Engineer: We have a 75-residue helical minibinder for a YpsA SLOG family protein from Delftia. How does the starting design sit?

Target sequence: MALTLLEHSSSGYVGRTFANATSADLTLAFACDFTTAGEKLTARSAASRLVRLRLQEDADPAESAACVLRAKGVRPLQSVNIAGNGLYTLVQYGWTQARINQWVYDVLKLVHHTADLRAVRSGGQTGVDLAGLVAGCALGLPTTGLFPRGFRQRDAEGTDISRRAEDLRTEITGWVNALRR

Starting binder: MSEQDRELIRELRRLYARKYGPKLDADRLERNLAATVKVNRLLYADDPDFTFEELRRLMLANAERIAGTAIRASQ

Predicted starting complex, target first:
């Protein structure tokens, strides 16, 4: 598994958000709510290299994949940063981590099969960021999670927690195995 | 979906079957290939030079690359 888990020097979310956005060719932001502080920070960090992809029931992953491919041109699309709502926001819209994982995977699979992605990265937050790491691993791509120091996440209840790298690898492996491929 | 598209999907299925071996879920692969055809047509919808021959060329080239990678990394 080509998963690299790294810590930013800061334990806050701002530094690693900027670092992730500037380390990829394009940032894909998946969200039900684009008005959160986190999504506004992502938009500032990614600037013109941002594609917003709304999480909707009954949406077609092919439409989202086409938006991604059109935004960067047809070839080559080398690396993507995955950003978006955390689980603490998404649960209010009826999205589980498993459902988020499957959606992001379905979109990235289509992007990869059309334009041959080379790498995936994310900030490691619950929800969309984690789904990005799951998708990158499931596609067999070099995958990097650059987390705040302490491998900080915010859980579904909005509580900040620190994780251990080995526990994150176990969780991500479990989610990869649960995907419908 | 046109008959040309269906023929292309069958050709791609044979290529992926050769590369993936016994772990291939044929129904899932067919759905994924149909979705990939849709993505390419959406992507090039405004290009008057994008023909079925170009679609076929692109998807076969990608299939050859991806099949090797997919075998190493996923089921």
């Amino acid at each position: 598994m080509a998963l690299t888990l790294l810590e930013h020097s800061s334990s806050g979310y701002v530094g690693r958000t900027f670092a992730n956005a500037t380390s990829a060719d394009l940032t894909l932001a998946f969200a039900c709510d684009f008005t959160t502080a986190g999504e506004k920070l992502t938009a500032r960090s990614a600037a013109s290299r941002l594609v917003r992809l709304r999480l909707q029931e009954d949406a077609d992953p092919a439409e989202s994949a086409a938006c991604v491919l059109r935004a960067k041109g047809v070839r080559p699309l080398q690396s993507v940063n995955i950003a978006g709502n955390g689980l603490y926001t998404l649960v209010q819209y009826g999205w589980t981590q498993a459902r988020i994982n499957q959606w992001v995977y379905d979109v990235l699979k289509l992007v990869h099969h059309t334009a041959d992605l080379r790498a995936v990265r994310s900030g490691g937050q619950t929800g969309v960021d984690l789904a990005g790491l799951v998708a990158g691993c499931a596609l067999g791509l070099p995958t990097t999670g650059l987390f705040p120091r302490g491998f900080r996440q915010r859980d579904a209840e909005g509580t900040d927690i620190s994780r251990r790298a080995e526990d994150l690898r176990t969780e991500i492996t479990g989610w990869v195995n649960a995907l419908r491929r | 979906m046109s008959e040309q598209d269906r023929e292309l999907i069958r050709e791609l299925r044979r290529l992926y079957a050769r590369k993936y071996g016994p772990k291939l879920d044929a129904d899932r692969l067919e759905r994924n290939l149909a979705a990939t055809v849709k993505v390419n047509r959406l992507l090039y919808a405004d290009d008057p030079d994008f023909t079925f021959e170009e679609l076929r060329r692109l998807m076969l080239a990608n299939a050859e690359r991806i099949a090797g990678t997919a075998i190493r990394a996923s089921q």

Analyst: It has no reliably predicted position on the target. Every structure and binding effect here is computed, not measured.

Engineer: Is binder variant A35F+R65A an upgrade over the start?

Analyst: No, it's a predicted downgrade. It puts a bulky ring on helix 2 and removes a charge from helix 3, but placement stays uncertain, so contacts offer no explanation.

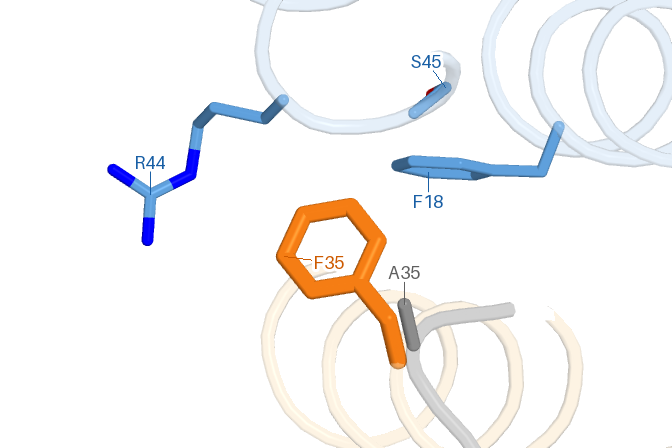
A35F near target F18, R44 and S45, with the old binder overlaid on the new pose, the old side chain gray, the new one orange and target residues blue. In every panel, a dashed line is a polar contact in that particular model; a bond that most other predictions lack is treated as absent in the text.

Engineer: Is L43F+I66V deleterious to binding?

Analyst: Yes, in the prediction. Both swaps stay hydrophobic, larger on helix 2 and smaller on helix 3, and no dependable interface emerges.

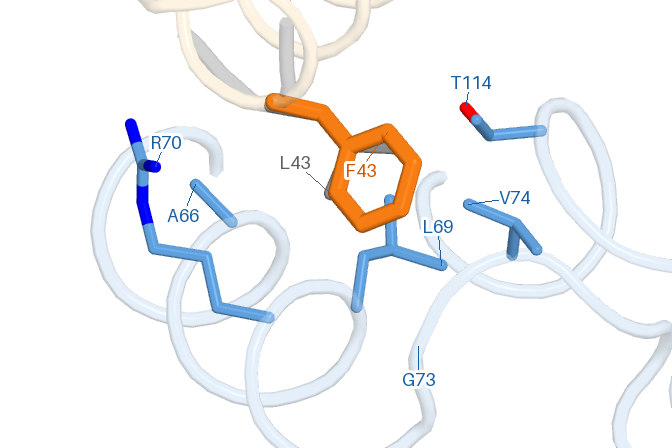
L43F with target A66, L69, R70, G73, V74 and T114.

Engineer: What would you anticipate from N32Q+V39E+R65Y?

Analyst: A computed decline. Helix 2 gains a longer amide and an acid, helix 3 an aromatic ring, and the binder remains unsettled.

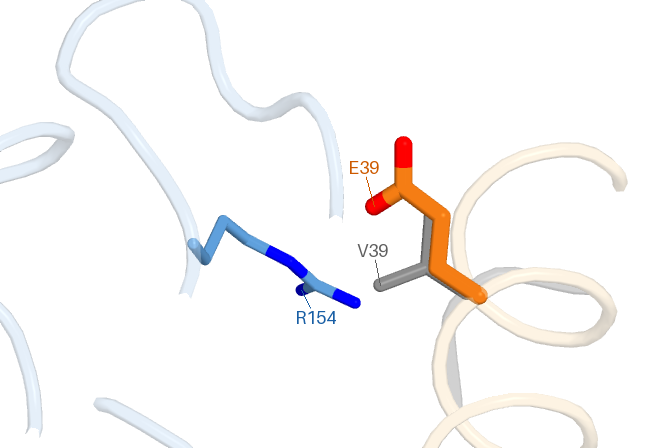
V39E near target R154, with the old binder overlaid on the new pose.

Engineer: Is complex formation favoured or disfavoured by V39K+S74W?

Analyst: Disfavoured, as modelled. A positive charge on helix 2 and a tryptophan near the binder's end leave its position unresolved.

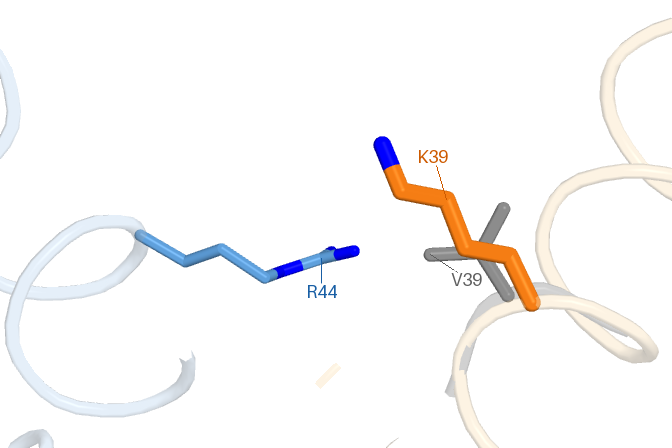
V39K near target R44, with the old binder overlaid on the new pose.

Engineer: Would K38L+N62E+I66Q be an upgrade?

Analyst: No, a downgrade is expected. Helix 2 loses a charge and helix 3 becomes more polar, with no trustworthy contacts to interpret.

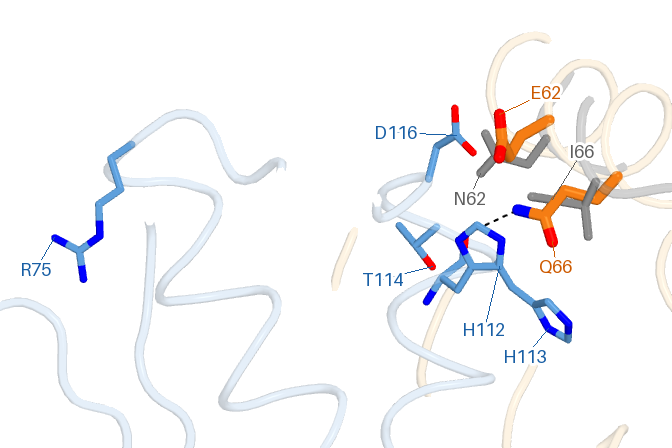
I66Q and N62E with target R75, H112, H113, T114 and D116.

Engineer: Does L43D+D46G harm binding?

Analyst: Yes, it's predicted to. An acid replaces a helix 2 leucine and a loop gains flexible glycine, but the uncertain docking hides the cause.

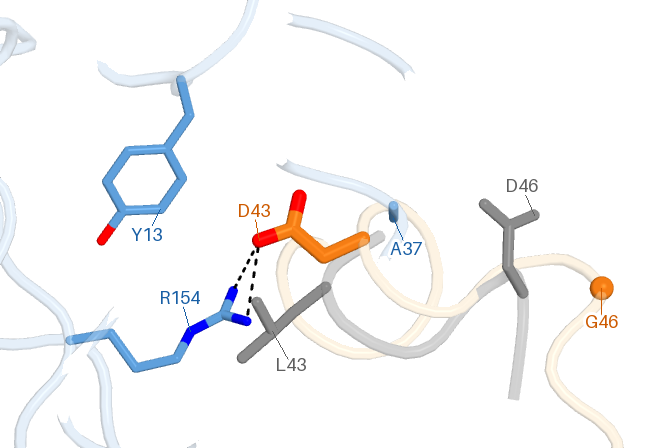
L43D and D46G near target Y13, A37 and R154, with the old binder overlaid on the new pose.

Engineer: What outcome would you expect from V39S+R65A?

Analyst: A predicted decline. Side chains shrink on helices 2 and 3 without establishing a binding site.

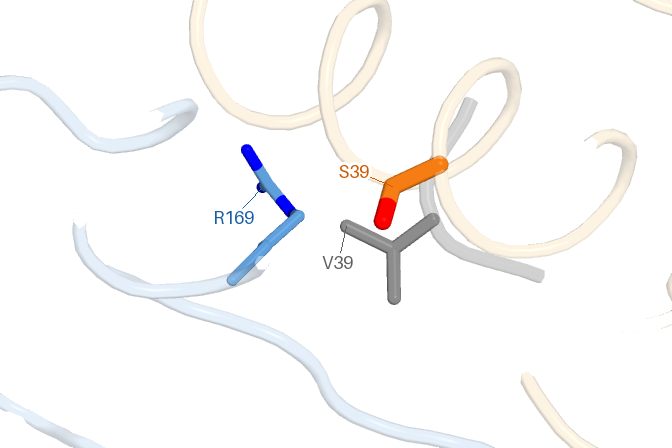
V39S near target R169, with the old binder overlaid on the new pose.

Engineer: Does K38T+L42A+R65Y favour the complex?

Analyst: It's computed to disfavour it. Two positive charges and a leucine go, and placement is still doubtful. The start remains the running best.

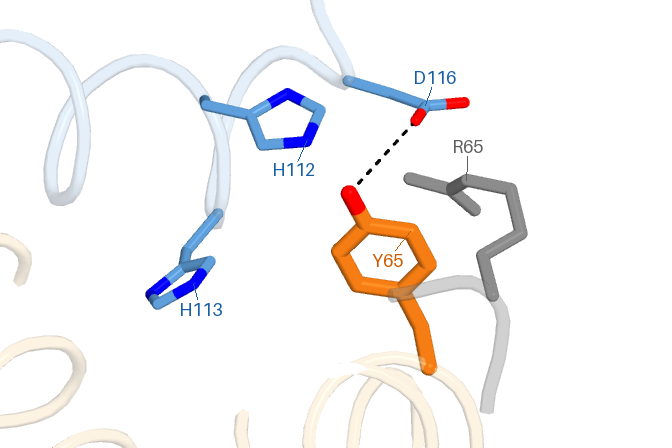
R65Y with target H112, H113 and D116.

Engineer: Is N32D+T36K an upgrade over the running best?

Analyst: Yes, a large predicted upgrade, and both swaps carry forward. The previously unplaced binder now docks convincingly. Its D32 forms a salt bridge with target K109 and leans against H113. One turn along helix 2, binder K36 lies against target H113 and T114, hydrogen-bonding to the latter. Charge pairing and lysine's longer reach plausibly anchor the helix, though neither swap can be credited alone.

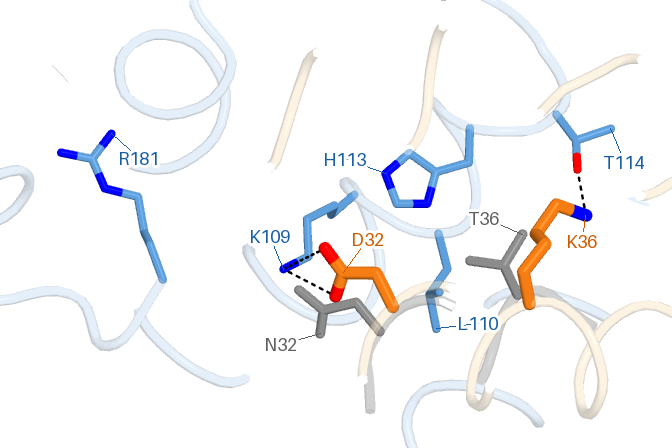
T36K and N32D with target K109, L110, H113, T114 and R181.

Engineer: Is R28K+K38E+L42K deleterious?

Analyst: Yes, severely so in the model, and reliable docking is lost. All three sit on helix 2. Binder K38 pairs with target D60 in the running best, so glutamate would put acid beside acid. Binder L42 rests against target A62, E63 and A66, where lysine may be too polar for the alanines. Binder R28 lies by target R181, and lysine keeps that like-charge pairing. Any of the swaps could contribute.

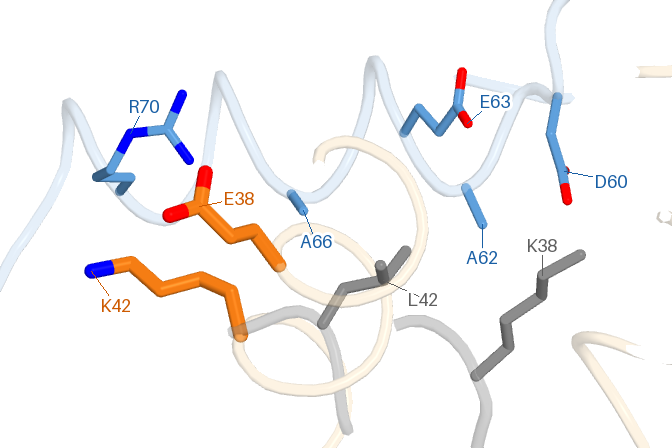
L42K and K38E with target D60, A62, E63, A66 and R70.

Engineer: What would you anticipate from V39N+N62S?

Analyst: A steep predicted decline. Binder V39 nestles against target A62 and L110, whereas the asparagine hydrogen-bonds to target D160 in a shifted pose. On helix 3, binder N62 touches target H113, but serine finds no stable partner. Binder A35 and K36 also lose target L110 and T114, respectively. That nonpolar patch probably suits valine better than an amide.

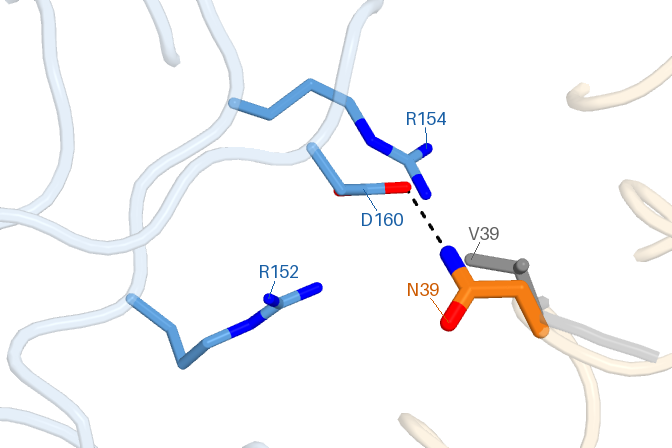
V39N near target R152, R154 and D160, with the old binder overlaid on the new pose.

Engineer: Is the complex favoured or disfavoured by A35Y+I66N+Q75E?

Analyst: Strongly disfavoured, in the prediction, with no dependable pose left. Binder A35 meets target L110, where tyrosine may not fit. Binder I66 lies against target H113, and asparagine offers less hydrophobic surface. The binder's terminal Q75 has no lasting contact, so I suspect the other two swaps.

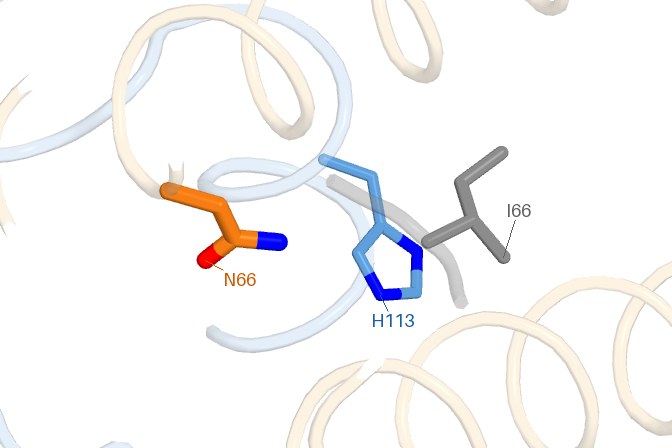
I66N near target H113, with the variant overlaid on the earlier design's pose.

Engineer: Is K36M+L43Y an upgrade?

Analyst: No, it's a predicted sideways move, and it isn't kept. Methionine retains target H113 and gains L110, but gives up T114 and the hydrogen bond. Tyrosine keeps leucine's contacts with target L69 and R70 while losing A66. Binder R31 also approaches the like-charged target R180. Gains and losses may cancel, and binder position 36 seems not to require a charge.

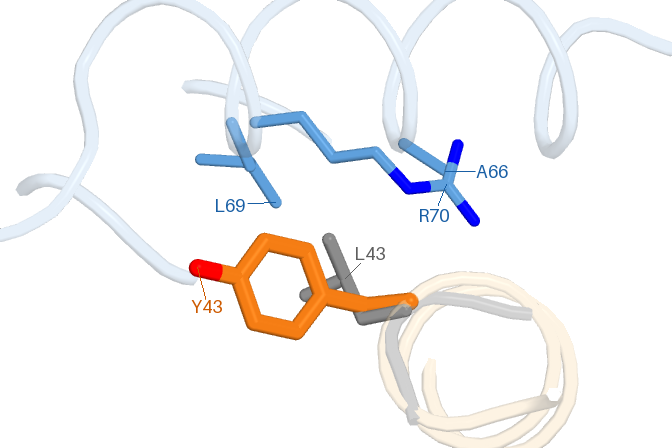
L43Y with target A66, L69 and R70.

Engineer: Is L15Q+N40Q+G68D deleterious?

Analyst: No, it's predicted to be advantageous and becomes the running best. Binder N40 on helix 2 has no steady partner, but glutamine, one carbon longer, hydrogen-bonds to target T114. Binder positions 15 and 68, on helices 1 and 3, make no lasting target contact before or after. Elsewhere, binder R28 gains a hydrogen bond to the target's R181 backbone, and binder R72 settles against target L139 and G140. The extra reach is a plausible explanation, but the other swaps could act indirectly.

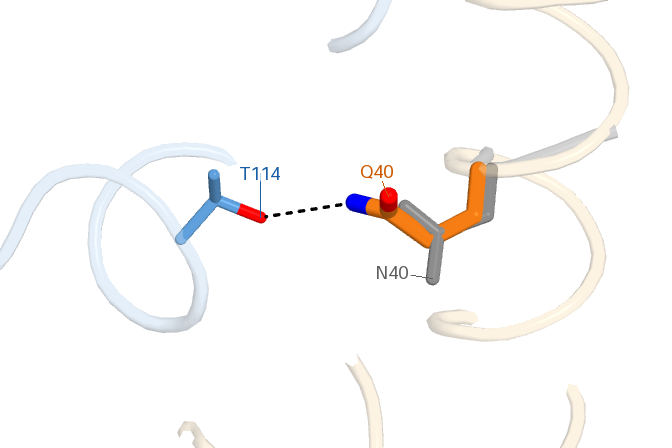
N40Q with target T114.

Engineer: What would you expect from K38Y+L43Y?

Analyst: A large computed decline. Binder Y38 still touches target A62 but loses lysine's salt bridge with D60. Binder Y43 keeps target L69 and R70, adding a backbone hydrogen bond with R70. Binder Q40 and R72 lose the contacts just described, while binder R28 hydrogen-bonds to target Y105 but sits near the like charges of K109 and R181. Since L43Y appears in the neutral variant too, the lost salt bridge is the likelier cause, though the backgrounds differ.

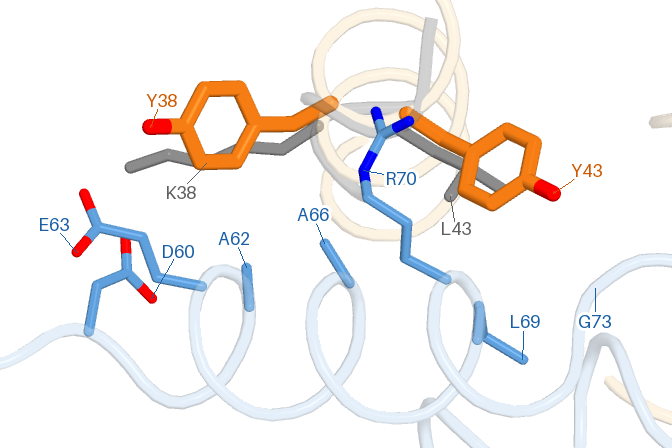
L43Y and K38Y with target D60, A62, E63, A66, L69, R70 and G73.

Engineer: Is complex formation favoured or disfavoured by L42I+R65F+R72E?

Analyst: Heavily disfavoured, as modelled. Isoleucine keeps target A62 and E63 and adds A66, but loses the backbone hydrogen bond with R70. On helix 3, phenylalanine still lies against target H112, H113 and D116, yet cannot make arginine's salt bridge to D116 or hydrogen bond to the H113 backbone. Binder E72 lets go of target L139 and G140. Binder K36 and Q40 lose their contacts too, and binder R28 again hydrogen-bonds to target Y105 near the positive K109. Matching bulk apparently cannot replace the polar interactions, though the three swaps aren't separated.

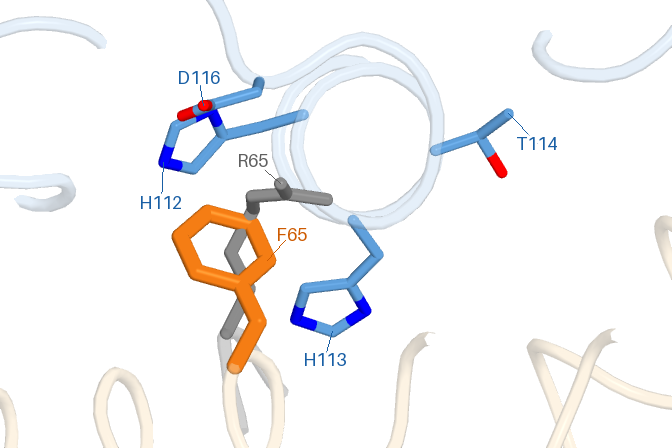
R65F with target H112, H113, T114 and D116.

Engineer: Which design is best overall?

Analyst: The one carrying L15Q+N32D+T36K+N40Q+G68D. It has a confidently modelled interface and far better predicted binding than the start.

Final binder: MSEQDRELIRELRRQYARKYGPKLDADRLERDLAAKVKVQRLLYADDPDFTFEELRRLMLANAERIADTAIRASQ

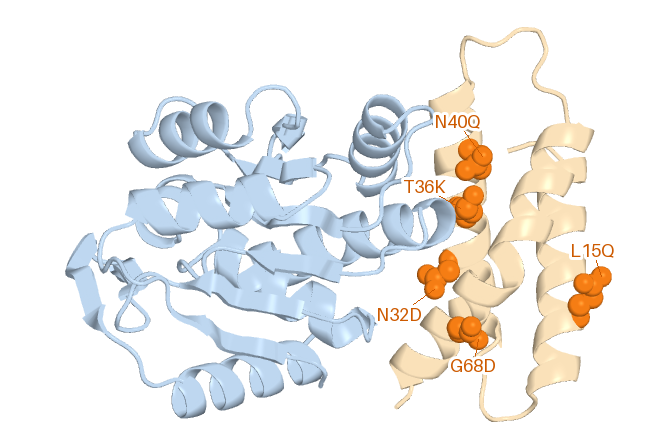
The whole final complex, with the target pale blue, the binder pale orange and side chains that differ from the start as orange spheres.

Engineer: So what does this target want from a binder?

Analyst: The predictions favour a hydrophobic strip on helix 2 bordered by matched charges. Binder V39, L42 and L43 cover the target surface around A62, L69 and L110. An acid at binder position 32 meets target K109, and a positive side chain at 38 meets target D60. A long side chain at binder position 36 reaches target H113, and glutamine at 40 reaches T114. On helix 3, they favour keeping binder R65 for target D116, hydrophobic I66 for H113, and R72 for L139 and G140.

They argue against polar swaps at binder positions 39, 42 and 66, bulk at 35, and removing the positive charges at 38, 65 and 72. Every variant combines swaps, so each single-position preference remains an inference.